Q: What is the target?

A: It is the C-terminal region of a TonB protein from Cellulophaga, paired here with a 93-residue minibinder. All structures and binding effects are computed estimates that experiments would have to confirm.

Q: The target sequence is: MKYKIVLIALLSLNCNCKTVTCSLPIQNYNLDKLTTTLVELKEIDSYGTTLTIPANNYPIYPNCNSNISKKCFVDVLNTEVQKHFTNELAKNLDLVNGKKRTNIFFELDSIGNIINISARSPHPKLKEIGISIIEQIPRMKPYLKNDKPTNLKFDFTILYVVE

The starting binder is: SGTLKVTPDSITMTYPYKDEEDLKKIIEHNIRMMKDLKKMMEKSDDPEKAKKLRIFDMFIDESEDLYKKGKFTEEKAARVMQNNIMMMQLLMQ

The predicted pose of the binder on its target:
Amino acid sequence: MKYKIVLIALLSLNCNCKTVTCSLPIQNYNLDKLTTTLVELKEIDSYGTTLTIPANNYPIYPNCNSNISKKCFVDVLNTEVQKHFTNELAKNLDLVNGKKRTNIFFELDSIGNIINISARSPHPKLKEIGISIIEQIPRMKPYLKNDKPTNLKFDFTILYVVE
Amino acid sequence: SGTLKVTPDSITMTYPYKDEEDLKKIIEHNIRMMKDLKKMMEKSDDPEKAKKLRIFDMFIDESEDLYKKGKFTEEKAARVMQNNIMMMQLLMQ
Repeated sequence: MKYKIVLIALLSLNCNCKTVTCSLPIQNYNLDKLTTTLVELKEIDSYGTTLTIPANNYPIYPNCNSNISKKCFVDVLNTEVQKHFTNELAKNLDLVNGKKRTNIFFELDSIGNIINISARSPHPKLKEIGISIIEQIPRMKPYLKNDKPTNLKFDFTILYVVE
Repeated sequence: SGTLKVTPDSITMTYPYKDEEDLKKIIEHNIRMMKDLKKMMEKSDDPEKAKKLRIFDMFIDESEDLYKKGKFTEEKAARVMQNNIMMMQLLMQ
């Protein structure tokens, strides 16, 4: 008895053991409420001024119809945003209630690759996730200006509502 | 090695660790479990399968980013464990 108690105490003193514990109550998730975002895609010039680009000239995301090329591209981006910017992310990051605006600036070059990605966000993890979404965009058919493949800059806004 | 306790009211995971290398192994183990849960969801008859798989991919992607970037911390391990538990609950739902 005494030797077992002493041995346990000595092992505790010699063991620098910590624990990490995670416990969640059993609950049913509302899958539709896991999405709390609104997105906007702007085409911009070197000064940040919004451009208007005719549909015939707009870049084409793979498998998108050229007639709806911007809508199709925005729908793809919105799907990726909804996948990552959830209520559970807000809880996991302990975000203060309110609207969190993330802007991701990027460029589509004349061969259709995404380059020059940067972002602004009130939270570094939201910034990182936003950049990752844009990094995953595959090669696109480039923007055509006067029938010539041309670089195009974007400002992609994610409005993330934390409640 | 860790413990997984499932009761009618909660799911609890607990792991002992001594250092950053142990935290790395905890994160790796939990990501492997999450990928196995995804495979189970892929085989299921769940009518919300497509929505749940998108959510599973989101949790796995976030957990892999935490693994790839920066130091292995208790906070990261807890976050990956939380993602794993949520996937278990979605699979049971």

Where do they meet?

A: A binder strand pairs with the target's backbone from Lys18 to Ile26. Two binder helices cover target Val20, Cys22, Leu24, Tyr29, Leu31 and Leu34. Each trial edits the parent, meaning the best binder so far.

Q: Is Ala50Glu with Lys69Asp and Gln82Lys predicted to bind better, worse or the same?

A: About the same. Binder Lys82 keeps glutamine's packing against target Cys22 and Leu24, plausibly through its hydrocarbon stem. Binder position 50 makes no lasting contact, and the new Asp69 sits near the like-charged target Glu40.

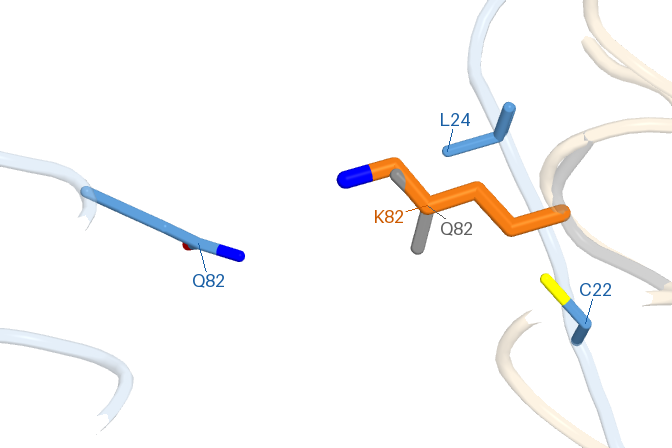
Gln82Lys is shown with the old side chain gray, the new one orange, and target Cys22, Leu24 and Gln82 blue. Each close-up shows one of several predicted models, with close polar atoms joined by dashes; the text counts only contacts that most of the models share.

Q: Does Pro8Trp with Lys18Val and Gln82Phe improve binding?

A: No, a regression is predicted. Both loop positions only grazed the target, while binder Gln82 lay against target Cys22 and Leu24. A rigid ring might crowd that spot, but no reliable bound structure emerges to show it.

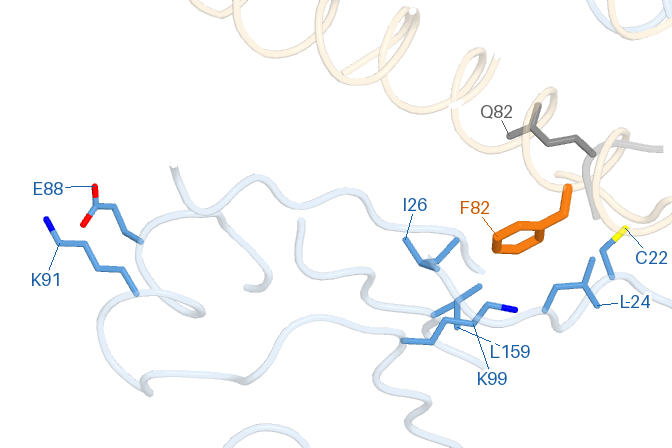
Gln82Phe is shown with target residues including Cys22, Leu24 and Ile26.

Q: How do Thr12Ser and Ala78Glu affect the favorability of binding?

A: It is predicted to be essentially unaffected. Serine retains the hydroxyl, hydrogen bond and packing that threonine offered target Ser23. Glutamate rests on target Val20, which alanine hardly reached.

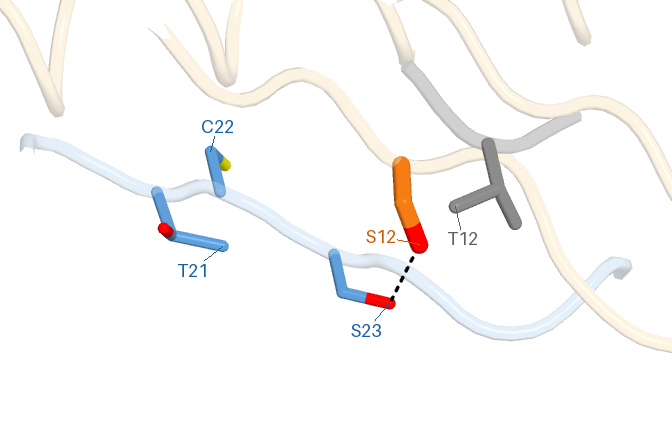
Thr12Ser is shown beside target Thr21, Cys22 and Ser23.

Q: True or false: Met13Lys with Tyr15Ser and Met81Phe binds less tightly than the parent.

A: True, as modelled, and its placement is uncertain. Binder positions 13 and 15 paired with the target backbone, and binder Met81 covered target Val20 through Cys22. The edits may disturb the strand, the helix packing or both.

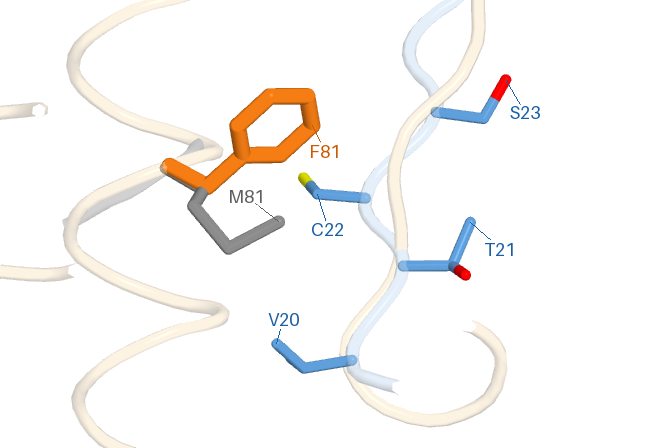
Met81Phe is overlaid on the parent's pose, near target Val20 through Ser23.

Q: Is Met13Gln alone better, worse or the same?

A: About the same, by prediction. The hydrogen bond to target Cys22 survives. It joins backbone atoms, which probably explains why glutamine can stand in.

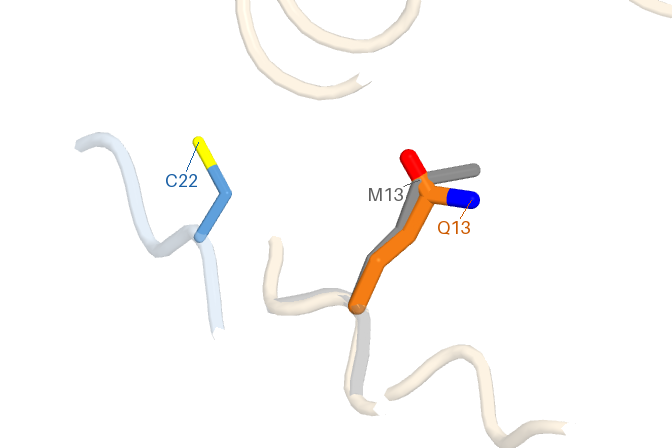
Met13Gln is shown with target Cys22.

Q: Is Tyr17Lys with Gln89Tyr and Leu90Lys an improvement?

A: No, predicted binding worsens, with no dependable pose. Binder Tyr17 lay across target Lys18 through Val20, binder Gln89 hydrogen-bonded to target Pro25 and Tyr29, and binder Leu90 touched that same tyrosine. Both ends of the interface change, so no one edit can be blamed.

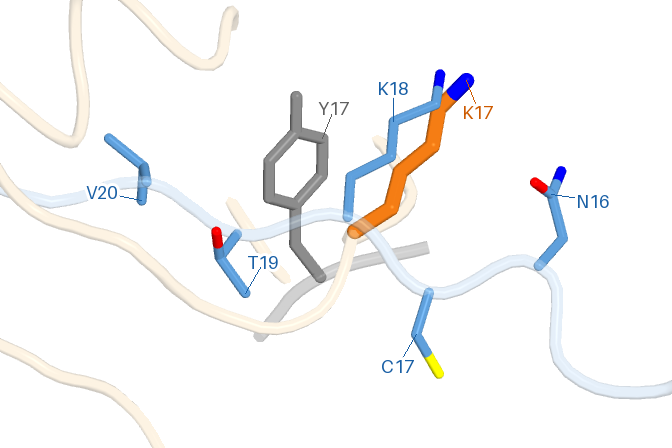
Tyr17Lys is overlaid on the parent's pose, near target Asn16 through Val20.

Q: What does Asp57Glu do to the favorability of binding?

A: It stays about level in the prediction. This helix position keeps its charge, and neither side chain holds on to the target.

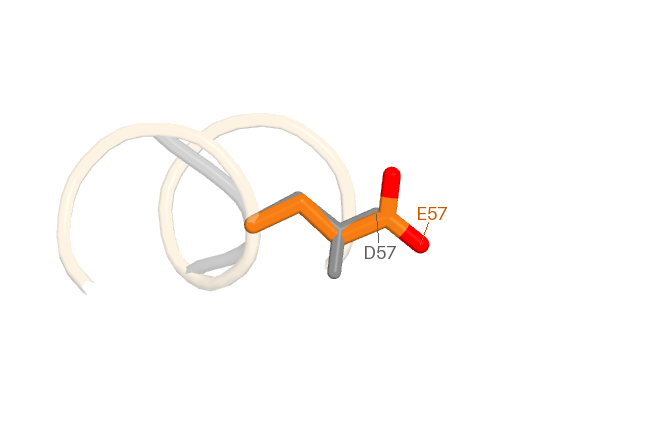
Asp57Glu is shown with no target residue near enough to draw.

Q: True or false: Ala78Val with Arg79Glu weakens binding.

A: False; computed binding is roughly equal. Valine, like alanine, only brushes the target strand. Binder position 79, previously unengaged, gains a salt bridge to target Arg101 without a net benefit.

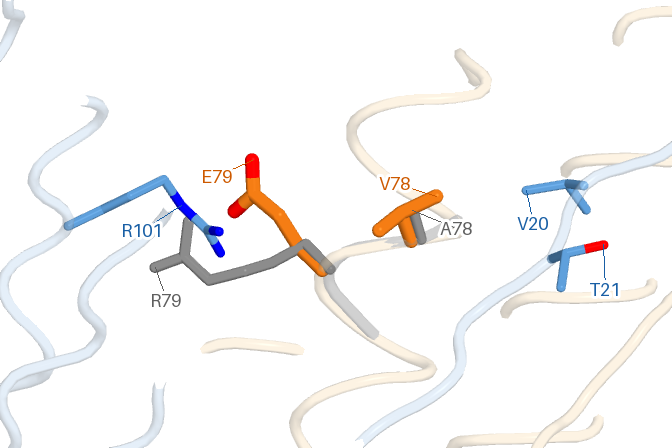
Ala78Val and Arg79Glu are shown with target Val20, Thr21 and Arg101.

Q: How does Met13Leu with Thr73Leu and Arg79Gln compare with the parent?

A: It is predicted to bind about the same. Leucine keeps the backbone bond to target Cys22, and the other two positions stay unengaged. The pose shifts, trading a hydrogen bond to target Thr21 for one to target Gln27. The starting design remains the parent.

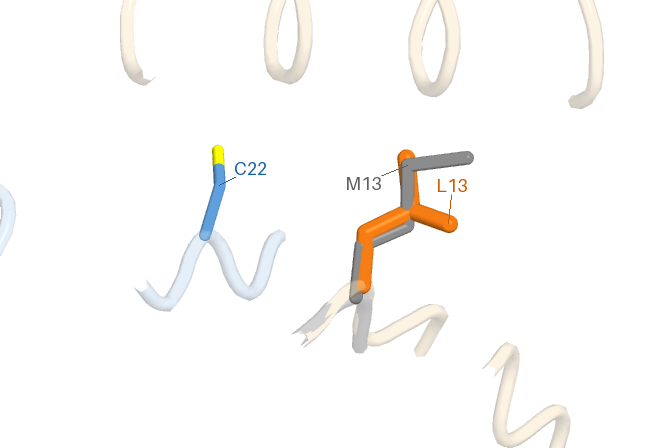
Met13Leu is shown with target Cys22.

Q: Do Ala78Glu and Met86Ile improve binding?

A: Yes, an improvement is predicted, and both carry forward. Binder Ile86 keeps methionine's contact with target Tyr29 and adds target Leu24, while binder Glu78 rests on target Val20. Ala78Glu brought no gain alongside Thr12Ser, so the branched, hydrophobic isoleucine is the likelier contributor, though it is not tested alone.

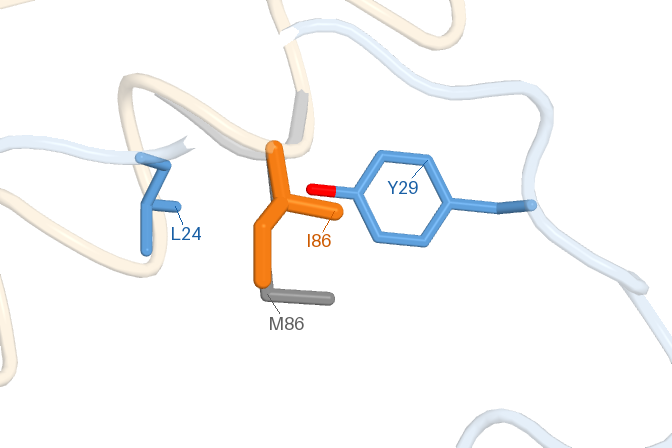
Met86Ile is shown with target Leu24 and Tyr29.

Q: How do Ile86Arg and Gln89Arg affect the favorability of binding?

A: It is predicted to fall sharply, leaving no trustworthy pose. One arginine replaces the isoleucine on target Leu24 and Tyr29, and the other replaces a glutamine bonded to the backbone of target Pro25 and Gln27. Burying long, charged side chains there is probably costly.

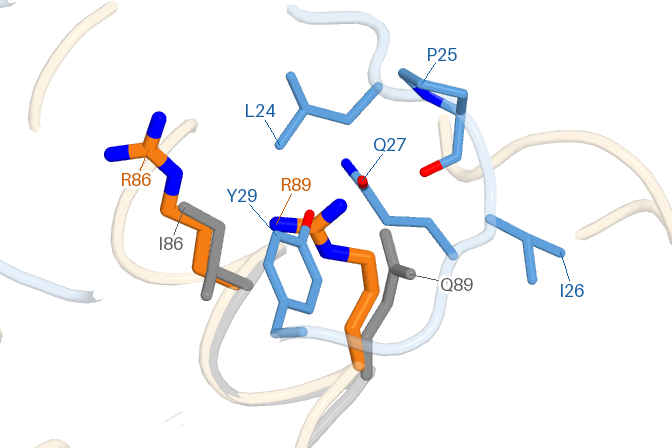
Ile86Arg and Gln89Arg are overlaid on the parent's pose, near target Leu24, Pro25, Gln27 and Tyr29.

Q: True or false: Ser10Val with Glu62Asp and Gln89Arg binds less tightly.

A: True, by prediction, and again the pose is unresolved. Binder positions 10 and 62 only skimmed the target, so losing the glutamine's hydrogen bonds is a plausible but unproven cause.

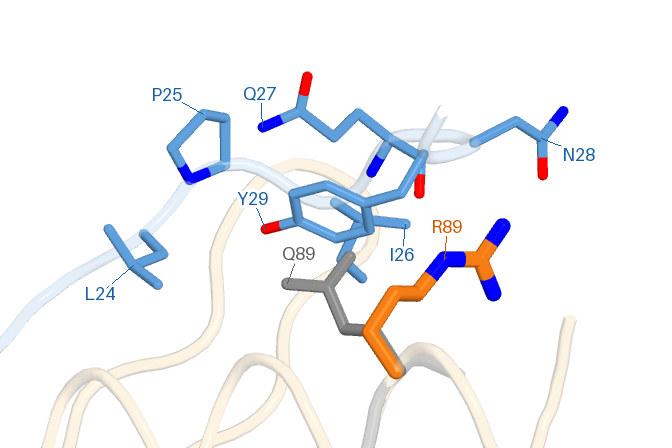
Gln89Arg is overlaid on the parent's pose, near target Leu24 through Tyr29.

Q: Is Tyr15Ile with Glu48Gln and Ile86Phe better, worse or the same?

A: Worse, as computed. Binder Ile15 keeps its backbone pairing and binder Gln48 adds a hydrogen bond to target Asp32. However, phenylalanine leaves target Tyr29 for target Leu38, Val39 and Leu159. The pose shifts, and binder Lys51 loses its salt bridge to target Asp32, while binder Ile55 comes off target Leu31 and Leu34. The ring may be too bulky for the original fit.

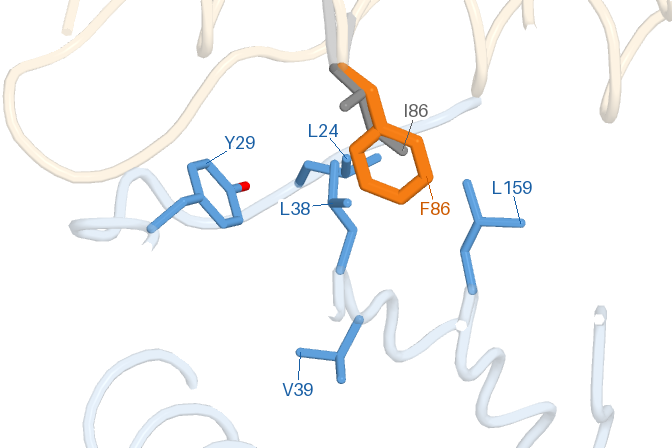
Ile86Phe is shown with target Leu24, Tyr29, Leu38, Val39 and Leu159.

Q: Is Glu62Asp with Leu66His and Glu75Ala an improvement?

A: Yes, predicted binding improves, making this the parent. Histidine packs against and hydrogen-bonds to target Glu40, where leucine made no stable contact. Aspartate settles onto target Leu38 despite the nearby negative charge, and alanine stays unengaged. Binder Arg79 also reaches target Val39 and Glu40, so the trio may help by widening the interface.

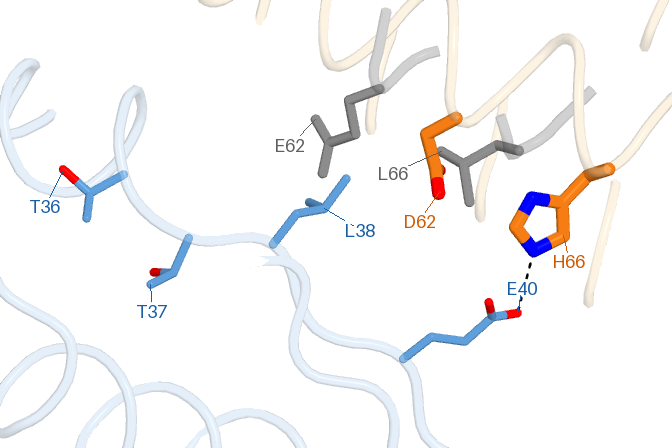
Glu62Asp and Leu66His are shown with target Thr36, Thr37, Leu38 and Glu40.

Q: What do Ile86Arg and Gln93Met do to the favorability of binding?

A: It drops steeply in the prediction. Arginine still touches target Leu24 but loses target Tyr29. Methionine lies against that tyrosine but gives up glutamine's hydrogen bond to its backbone. Both Ile86Arg variants fare badly, suggesting that this patch disfavors charge.

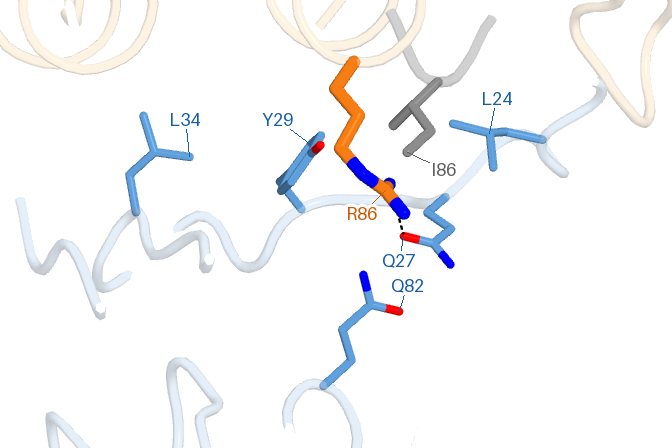
Ile86Arg is shown with target residues including Leu24, Tyr29 and Leu34.

Q: True or false: Asp61Lys with Ile86Met binds less tightly.

A: True, far less tightly by prediction. Binder Asp61 formed a salt bridge with target Lys99, which the charge reversal removes. Methionine still covers target Leu24 and Tyr29, but binder Arg54, Ile55 and Phe59 each lose a contact. Either edit could contribute.

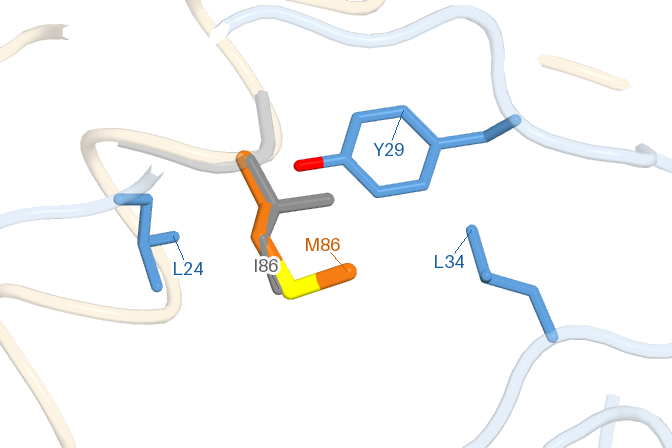
Ile86Met is shown with target Leu24, Tyr29 and Leu34.

Q: Is Arg79His better, worse or the same?

A: Far better, as modelled, and it carries forward. Arginine touched target Glu40 and the backbone of target Val39. Histidine instead lies along target Thr36 through Leu38, hydrogen-bonding to the backbone of target Thr37. This lone edit earns the credit, perhaps because a compact polar ring fits that strand more closely.

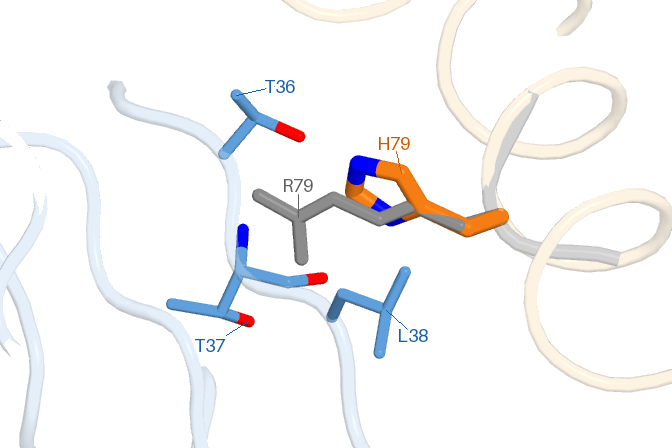
Arg79His is shown with target Thr36, Thr37 and Leu38.

Q: Do Glu48Asp, Arg54Lys and Phe72Tyr improve binding?

A: Yes, an improvement is predicted, and all three are kept. Aspartate touches target Leu31 as glutamate did, and the other positions remain unengaged. The contacts do not explain the gain.

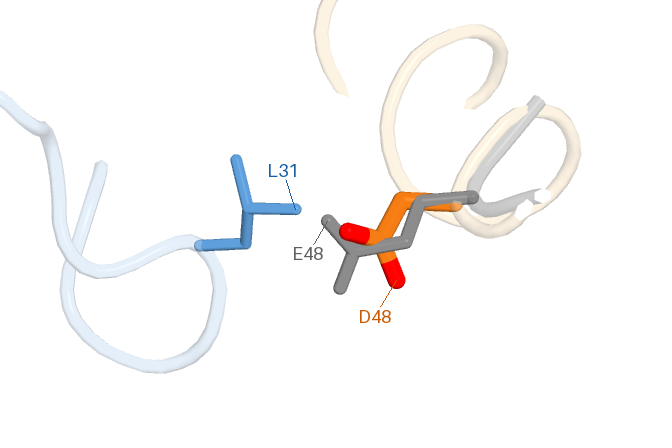
Glu48Asp is shown with target Leu31.

Q: Which design comes out best?

A: That last variant, predicted to bind far better than the start, with a confidently modelled interface: SGTLKVTPDSITMTYPYKDEEDLKKIIEHNIRMMKDLKKMMEKSDDPDKAKKLKIFDMFIDDSEDHYKKGKYTEAKAEHVMQNNIIMMQLLMQ

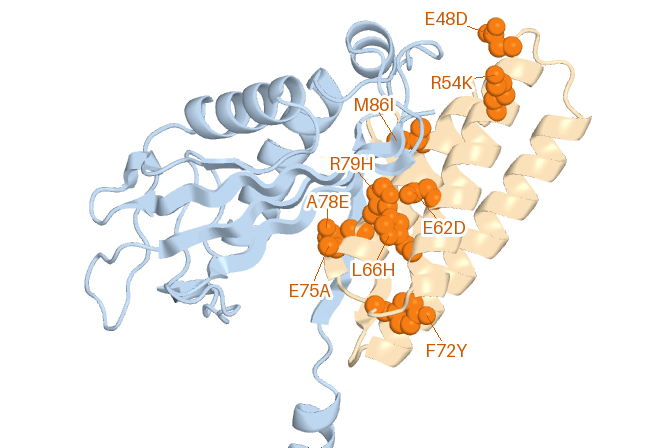
The final complex shows the target in pale blue, the binder in pale orange and the changed side chains as orange spheres.

Q: What does this target want from a binder?

A: The predictions favor backbone pairing along binder positions 9 to 17, with a hydroxyl at 12 and some side-chain freedom at 13. Beside that strand, hydrophobic binder Met81, Ile85, Ile86 and Leu90 cover target Val20, Cys22, Leu24 and Tyr29, while the neutral amide of binder Gln89 bonds to the target backbone.

Histidine at binder position 79, against target Thr36 through Leu38, is the best-supported single choice. The favored design also sets binder Ile55 and Phe59 on target Leu34, and offers target Lys99 the acidic binder Asp62 and Asp65 and the polar binder His66.

The predictions argue against arginine or phenylalanine at binder position 86, arginine or tyrosine at 89, and lysine at 61, although each appears only alongside other edits.